# A nanobody against the helical face of cyclic AMP receptor protein

The surface this nanobody covers on the bacterial cyclic AMP receptor protein is built mostly from helices and the loops beside them. It mixes nonpolar side chains with acidic residues and arginines.

Target sequence: MAVEGRIARALLDLTKEPDAITHPDGMQLHITRQEIGRIVGCSREMVGRVLKEMEDKELISAHGKTIVVFGTR

Starting nanobody: EVQLVESGGGLVQAGGSLRLSCAASGFTVESYRMYWYRQAPGKQRVVVASILRSGPTFYSNSVKGRFTISRDNAKNTVYLQMNSLKPEDTAVYYCARHDPGSDSSKDHWGQGTQVTVSS

Predicted complex (target, then binder):
Amino acid sequence: MAVEGRIARALLDLTKEPDAITHPDGMQLHITRQEIGRIVGCSREMVGRVLKEMEDKELISAHGKTIVVFGTR
Amino acid sequence: EVQLVESGGGLVQAGGSLRLSCAASGFTVESYRMYWYRQAPGKQRVVVASILRSGPTFYSNSVKGRFTISRDNAKNTVYLQMNSLKPEDTAVYYCARHDPGSDSSKDHWGQGTQVTVSS
Repeated sequence: MAVEGRIARALLDLTKEPDAITHPDGMQLHITRQEIGRIVGCSREMVGRVLKEMEDKELISAHGKTIVVFGTR
Repeated sequence: EVQLVESGGGLVQAGGSLRLSCAASGFTVESYRMYWYRQAPGKQRVVVASILRSGPTFYSNSVKGRFTISRDNAKNTVYLQMNSLKPEDTAVYYCARHDPGSDSSKDHWGQGTQVTVSS
């Protein structure tokens, strides 16, 4: 699975953790790019690039440590 | 006091298996994201496996399909099952807990357990 796919799966799995917050547009996470990189096994810089790409595709909103994952199942 | 104690390392021939254990005290392993790192001689410490609080697991490309991270909440222990070992897997393996909202300087680490894979 490519790094982008691993990051997307990690975000979805993180929305199921106890401290994820319900948001009108989906689920809100509080997590750093550094921690995402530790989880999936890539650099913080790679996470930043992938998160920007996902934001451009309107899959998420990312500001600092706050990530809203749009549309959840 | 938070403590992590790794065990189960040793010398093994290529193709063999080892199971590492990380006994935790001072906290419950299911309440934290838990990691296995390794540090090969002359190289930086890198994550090889992770387990999220809700249970999902992730692996680096170099170990995916060969290593399995798991936990036993009753024993408060995290495991790394290592199969199909290669000489490139030779390293000191560390168990780690990362606190949410903390910098990496706040990670709690054990002293590590040496894994040596001979050809």

All structures here are predictions, and every outcome is inferred from them rather than measured. Residues are numbered sequentially along each chain, without an antibody numbering scheme. Each trial is compared with the parent sequence, the best design so far, and its replacements carry forward only if they improve on it.

## CDR2 and the nonpolar patch

Trial 1 makes the replacement L52E in CDR2, where leucine rests against the target's Leu14 and Ile39. Predicted affinity falls sharply. No reliable binding pose emerges, probably because burying a charge among nonpolar side chains is costly.

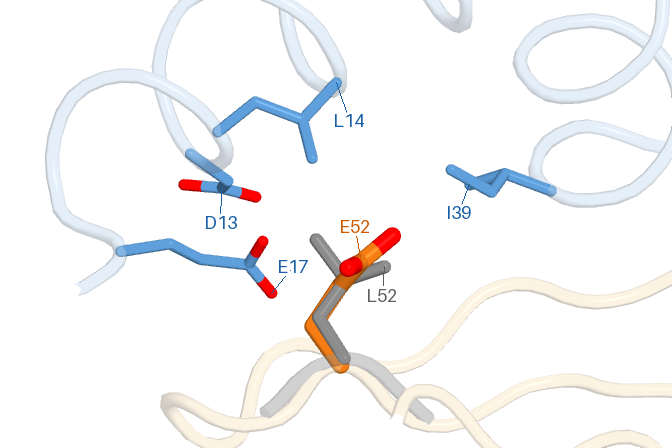
L52E laid onto the parent's pose, with the old side chain gray, the new one orange and target residues, including Leu14 and Ile39, blue. These views use one predicted model apiece and draw its polar contacts as dashes; a bond that most other predictions lack is treated as absent in the text.

Trial 2, L52Y, puts an aromatic ring in place of the same leucine. The predicted effect is strongly negative. The complex is again uncertain, which suggests that tyrosine is too bulky here.

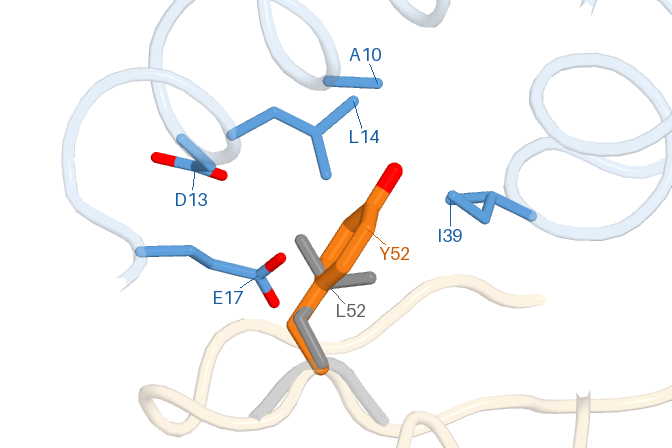
L52Y laid onto the parent's pose near target Leu14, Glu17 and Ile39.

Trial 3 is F58H, at a CDR2 ring lying against target Arg9, Ala10, Ile39 and Val40. Predicted affinity rises, and this becomes the parent sequence. Histidine gives up Val40 but hydrogen bonds to target Asp13, while binder Ser54 gains a backbone hydrogen bond with target Glu17. These bonds may outweigh losses elsewhere, including the salt bridge from binder Arg33 to Glu17.

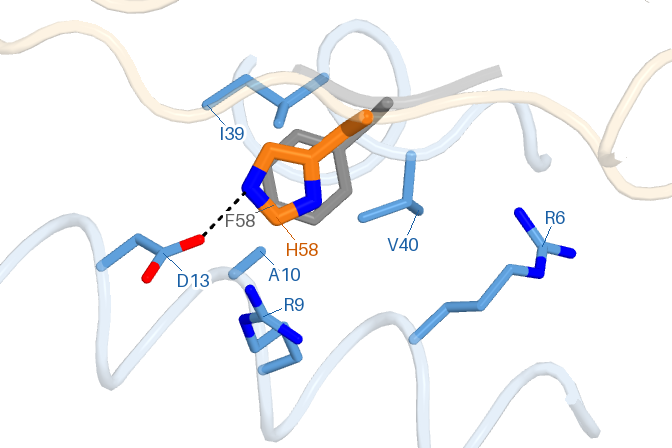
F58H with target Arg9, Ala10, Asp13, Ile39 and Val40.

## CDR3 and CDR1 along the target helix

Trial 4, K106I, changes a CDR3 lysine that has no consistent contact with the target. Predicted affinity falls steeply. The variant cannot be placed with confidence, so contacts offer no explanation.

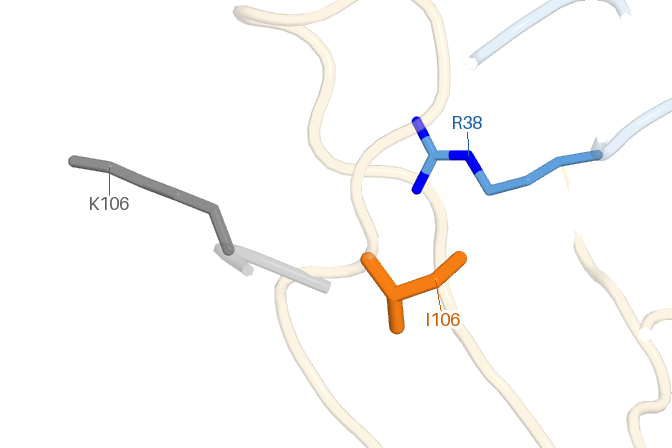
K106I laid onto the parent's pose beside target Arg38.

In trial 5, H98S shortens a CDR3 residue that leans on target Glu35. The predicted effect is neutral. Serine only grazes Glu35 and Arg38, but binder Arg33 and Tyr35 recover polar contacts with the target's glutamates, perhaps in compensation.

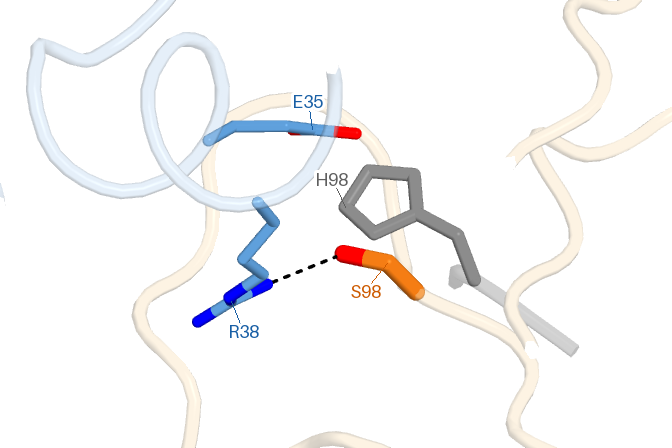
H98S with target Glu35 and Arg38.

Trial 6 makes R33I in CDR1, where the parent's arginine sits against target Ile39. The predicted effect is positive, and Ile33 is carried forward. It only brushes target Glu17 and Ile39, while binder Ser50 now settles against Ile39. A compact nonpolar residue may suit this spot better than an arginine that has lost its salt bridges.

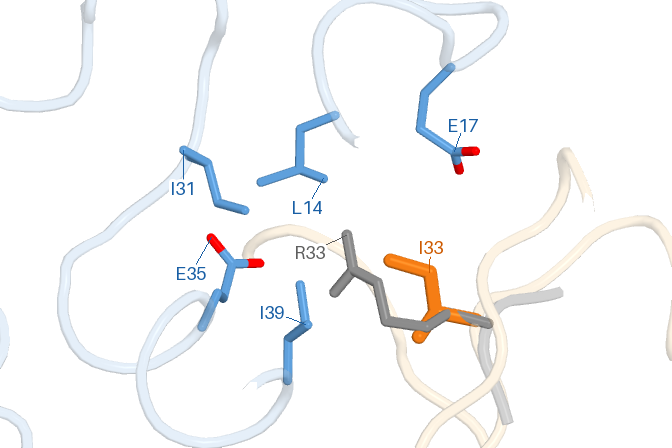
R33I with target Glu17, Glu35 and Ile39.

Trial 7 repeats K106I in the new parent sequence, where the lysine still lacks a steady partner. Predicted affinity is about unchanged. Isoleucine makes glancing contact with target Arg38, while binder Ser50 and Asn61 lose packing against the target. The replacement's effect appears to depend on the surrounding sequence.

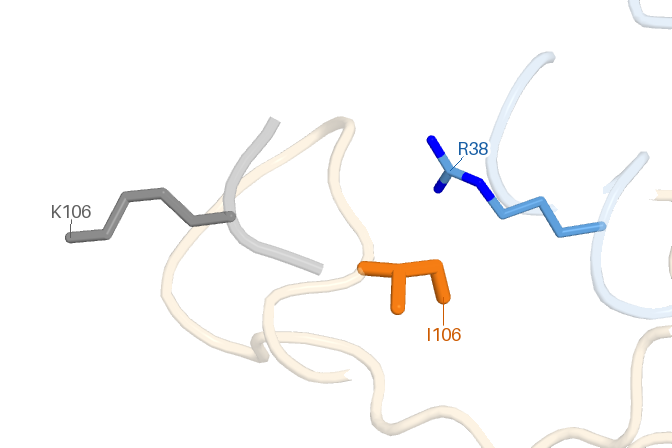
K106I beside target Arg38, with the parent laid onto the new pose.

## The center and the acidic rim

Trial 8, S50Y, replaces a CDR2 serine that touches target Ile39 and hydrogen bonds to its backbone. The predicted effect is large and negative. No dependable pose remains, and a likely reason is that tyrosine cannot fit so near the target's main chain.

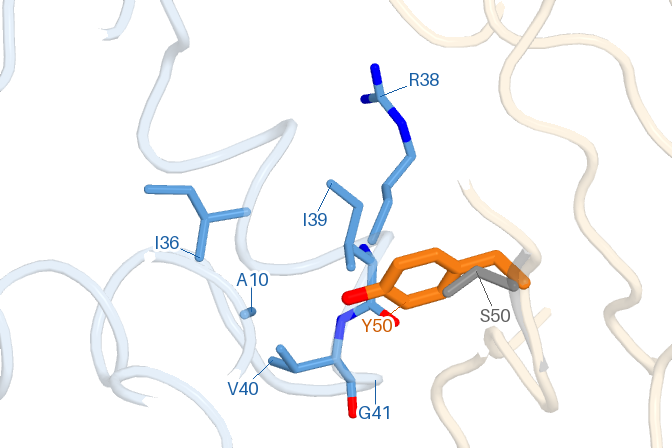
S50Y laid onto the parent's pose near target Arg38, Ile39 and Val40.

Trial 9 is P56S, at a CDR2 proline resting on target Asp13. Predicted affinity falls. Serine keeps that contact and binder His58 adds packing on Asp13, so the contacts do not explain the result. Proline's rigidity may help shape the loop.

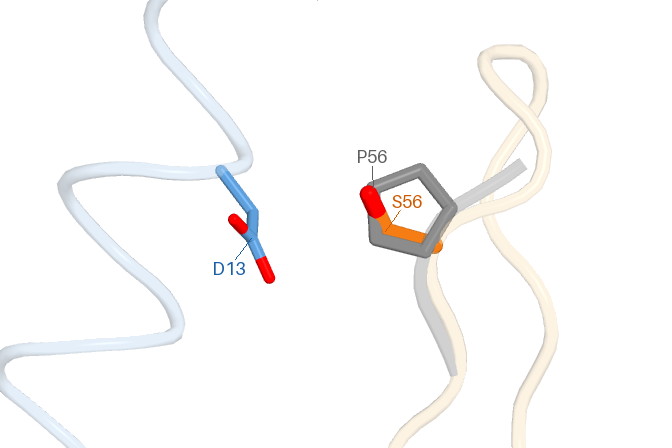
P56S with target Asp13.

Trial 10 combines I33R/S50I/Y59V. In the parent, Ile33 skims target Glu17 and Ile39, Ser50 bonds to the Ile39 backbone, and Tyr59 grazes target Arg6 and Val40. Predicted affinity falls a long way. Arg33 forms salt bridges with target Glu17 and Glu35, but Ile50 lacks serine's hydrogen bond, and binder Tyr35 and Leu52 both come off Ile39. Disruption around Ile39 is a plausible cause, though no single replacement can be blamed.

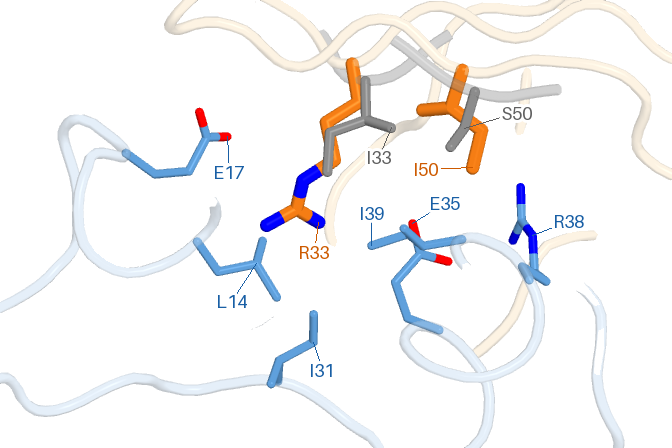
I33R/S50I with target Glu17, Glu35 and Ile39.

In trial 11, R53H alters a CDR2 arginine that forms salt bridges with target Glu17 and Asp19, makes a backbone hydrogen bond with Glu17 and touches Pro18. The predicted effect is strongly negative. Histidine still hydrogen bonds to Glu17 and touches Pro18, but both salt bridges disappear. This acidic loop seems to need a long, positively charged partner.

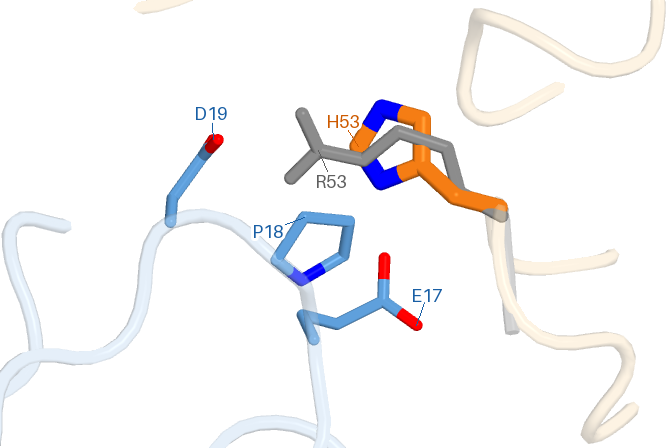
R53H with target Glu17, Pro18 and Asp19.

Trial 12, Y35W, enlarges a CDR1 ring that lies on target Arg38 and Ile39. The predicted effect is negative. Tryptophan keeps both contacts, yet binder Ser50 and Leu52 lose their hold on Ile39. The larger ring may push its neighbors away from the helix.

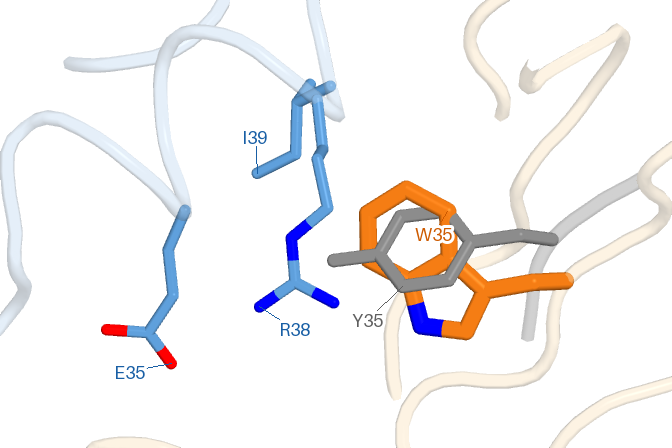
Y35W with target Glu35, Arg38 and Ile39.

Trial 13 makes P56S/T57E/D99L. Binder Pro56 rests on target Asp13, Thr57 has no stable contact, and Asp99 in CDR3 just reaches target Glu35. Predicted affinity holds roughly level, so the parent sequence stays. Ser56 and Leu99 preserve the old contacts, and Glu57 adds a backbone hydrogen bond with target Arg9. The other two replacements may offset the cost of P56S alone.

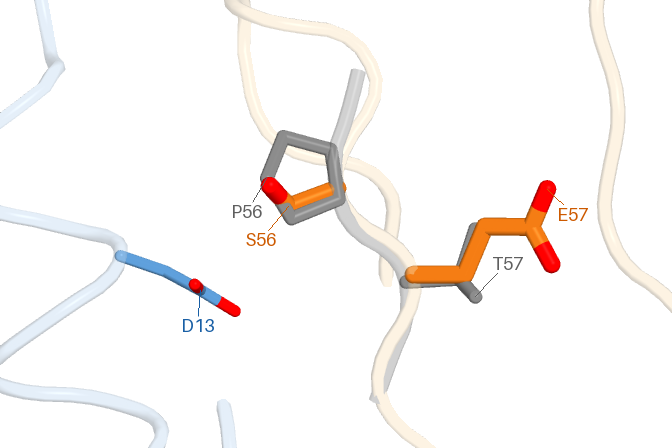
P56S/T57E with target Asp13.

## The CDR2 and CDR3 flanks

Trial 14, H58F, restores the starting phenylalanine where histidine touches target Arg9, Ala10 and Ile39 and bonds to Asp13. Predicted affinity rises, giving a new parent sequence. Phenylalanine packs against all four and also reaches target Val40. The opposite replacement was favored in trial 3, when the binder had Arg33 instead of Ile33, so the preferred ring appears to depend on that position.

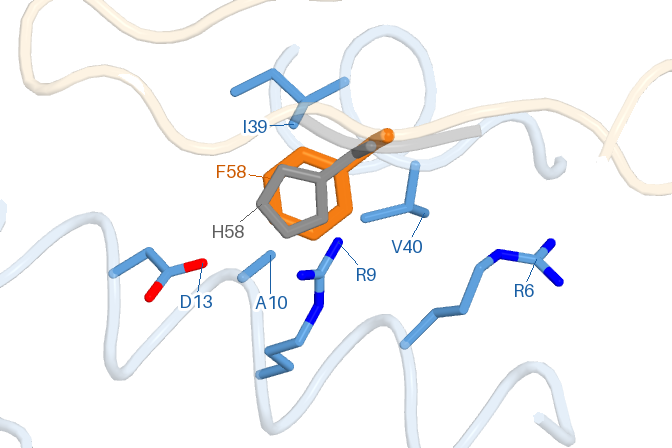
H58F with target Arg9, Ala10, Asp13, Ile39 and Val40.

Trial 15 tests K106I in this background, with the lysine again making no lasting target contact. Predicted affinity falls sharply. Isoleucine scarcely meets target Arg38, while binder Gly101 loses its backbone hydrogen bond with target Glu35, and Ser102 and Ser104 lose contacts with Arg38. The replacement probably reshapes CDR3.

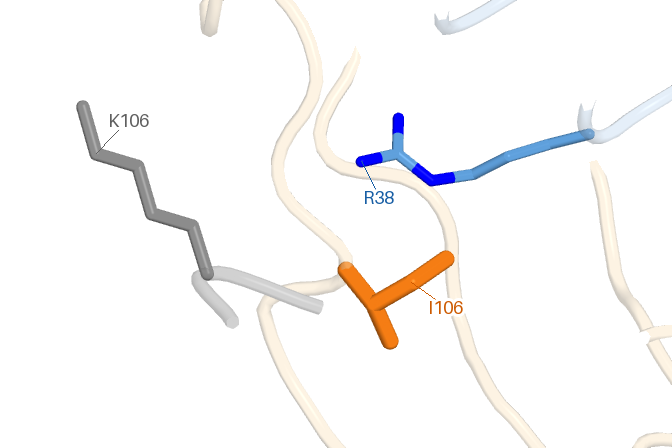
K106I near target Arg38, with the parent laid onto the new pose.

Trial 16 returns to H98S, where histidine now both touches and hydrogen bonds to target Glu35. The predicted effect is negative. Serine bonds to target Arg38 instead, and that arginine loses packing from binder Ser104 and a salt bridge with binder Asp107. Histidine may be contributing more here than in trial 5.

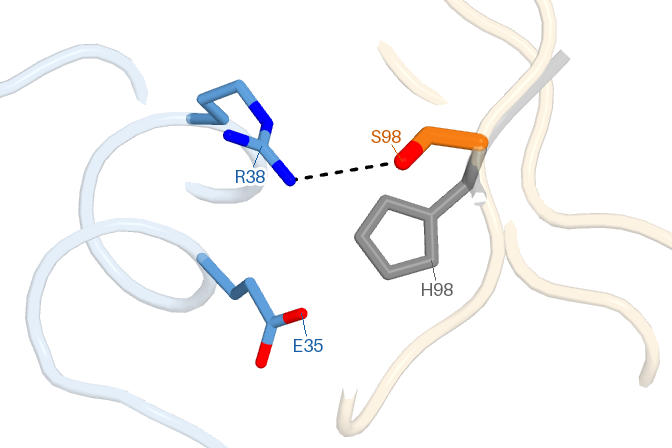
H98S beside target Glu35 and Arg38.

Trial 17 combines V29F/H98S/K106I. Binder His98 engages target Glu35, while neither Val29 in CDR1 nor Lys106 has a steady target contact. Predicted affinity rises, and all three replacements are kept. Ser98 and binder Tyr35 hydrogen bond to Glu35, Ile106 lies against target Arg38, and binder Pro100 settles onto target Ile31 and Glu35. In exchange, binder Val47, Gly101 and Ser102 lose contacts.

Phe29 makes no steady contact, yet the other two replacements were each unfavorable alone in this parent. The three may together support a different CDR3 arrangement, but their contributions cannot be separated.

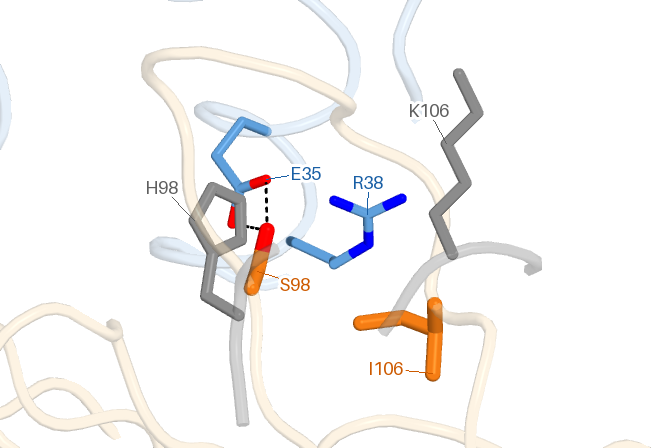
H98S/K106I with target Glu35 and Arg38.

## The whole interface

The best design overall comes from trial 17 and differs from the start by V29F/R33I/H98S/K106I. Its predicted affinity is far higher than the starting nanobody's, and its interface is modelled with confidence.

Final nanobody: EVQLVESGGGLVQAGGSLRLSCAASGFTFESYIMYWYRQAPGKQRVVVASILRSGPTFYSNSVKGRFTISRDNAKNTVYLQMNSLKPEDTAVYYCARSDPGSDSSIDHWGQGTQVTVSS

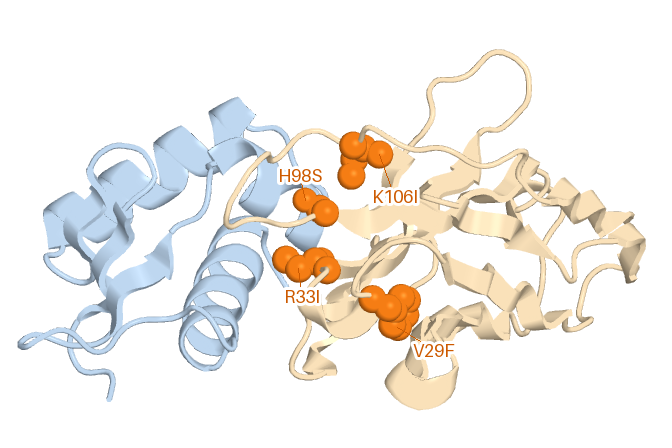
The final complex, with the target pale blue, the binder pale orange and side chains that differ from the start as orange spheres.

The predictions favor a close fit around target Ile39, supplied by binder Tyr35, a small hydrogen-bonding Ser50, an aliphatic Leu52 and a ring at position 58, preferably phenylalanine alongside Ile33. They also favor binder Arg53 against the acidic Glu17 and Asp19 of the target, and binder Pro56 over target Asp13.

In CDR3, they favor a hydrogen bond to target Glu35 and packing against target Arg38, with Ser98 and Ile106 improving the design only when introduced together with Phe29. They argue against extra bulk at binder positions 35, 50 and 52, a negative charge at 52, and losing the positive charge at 53.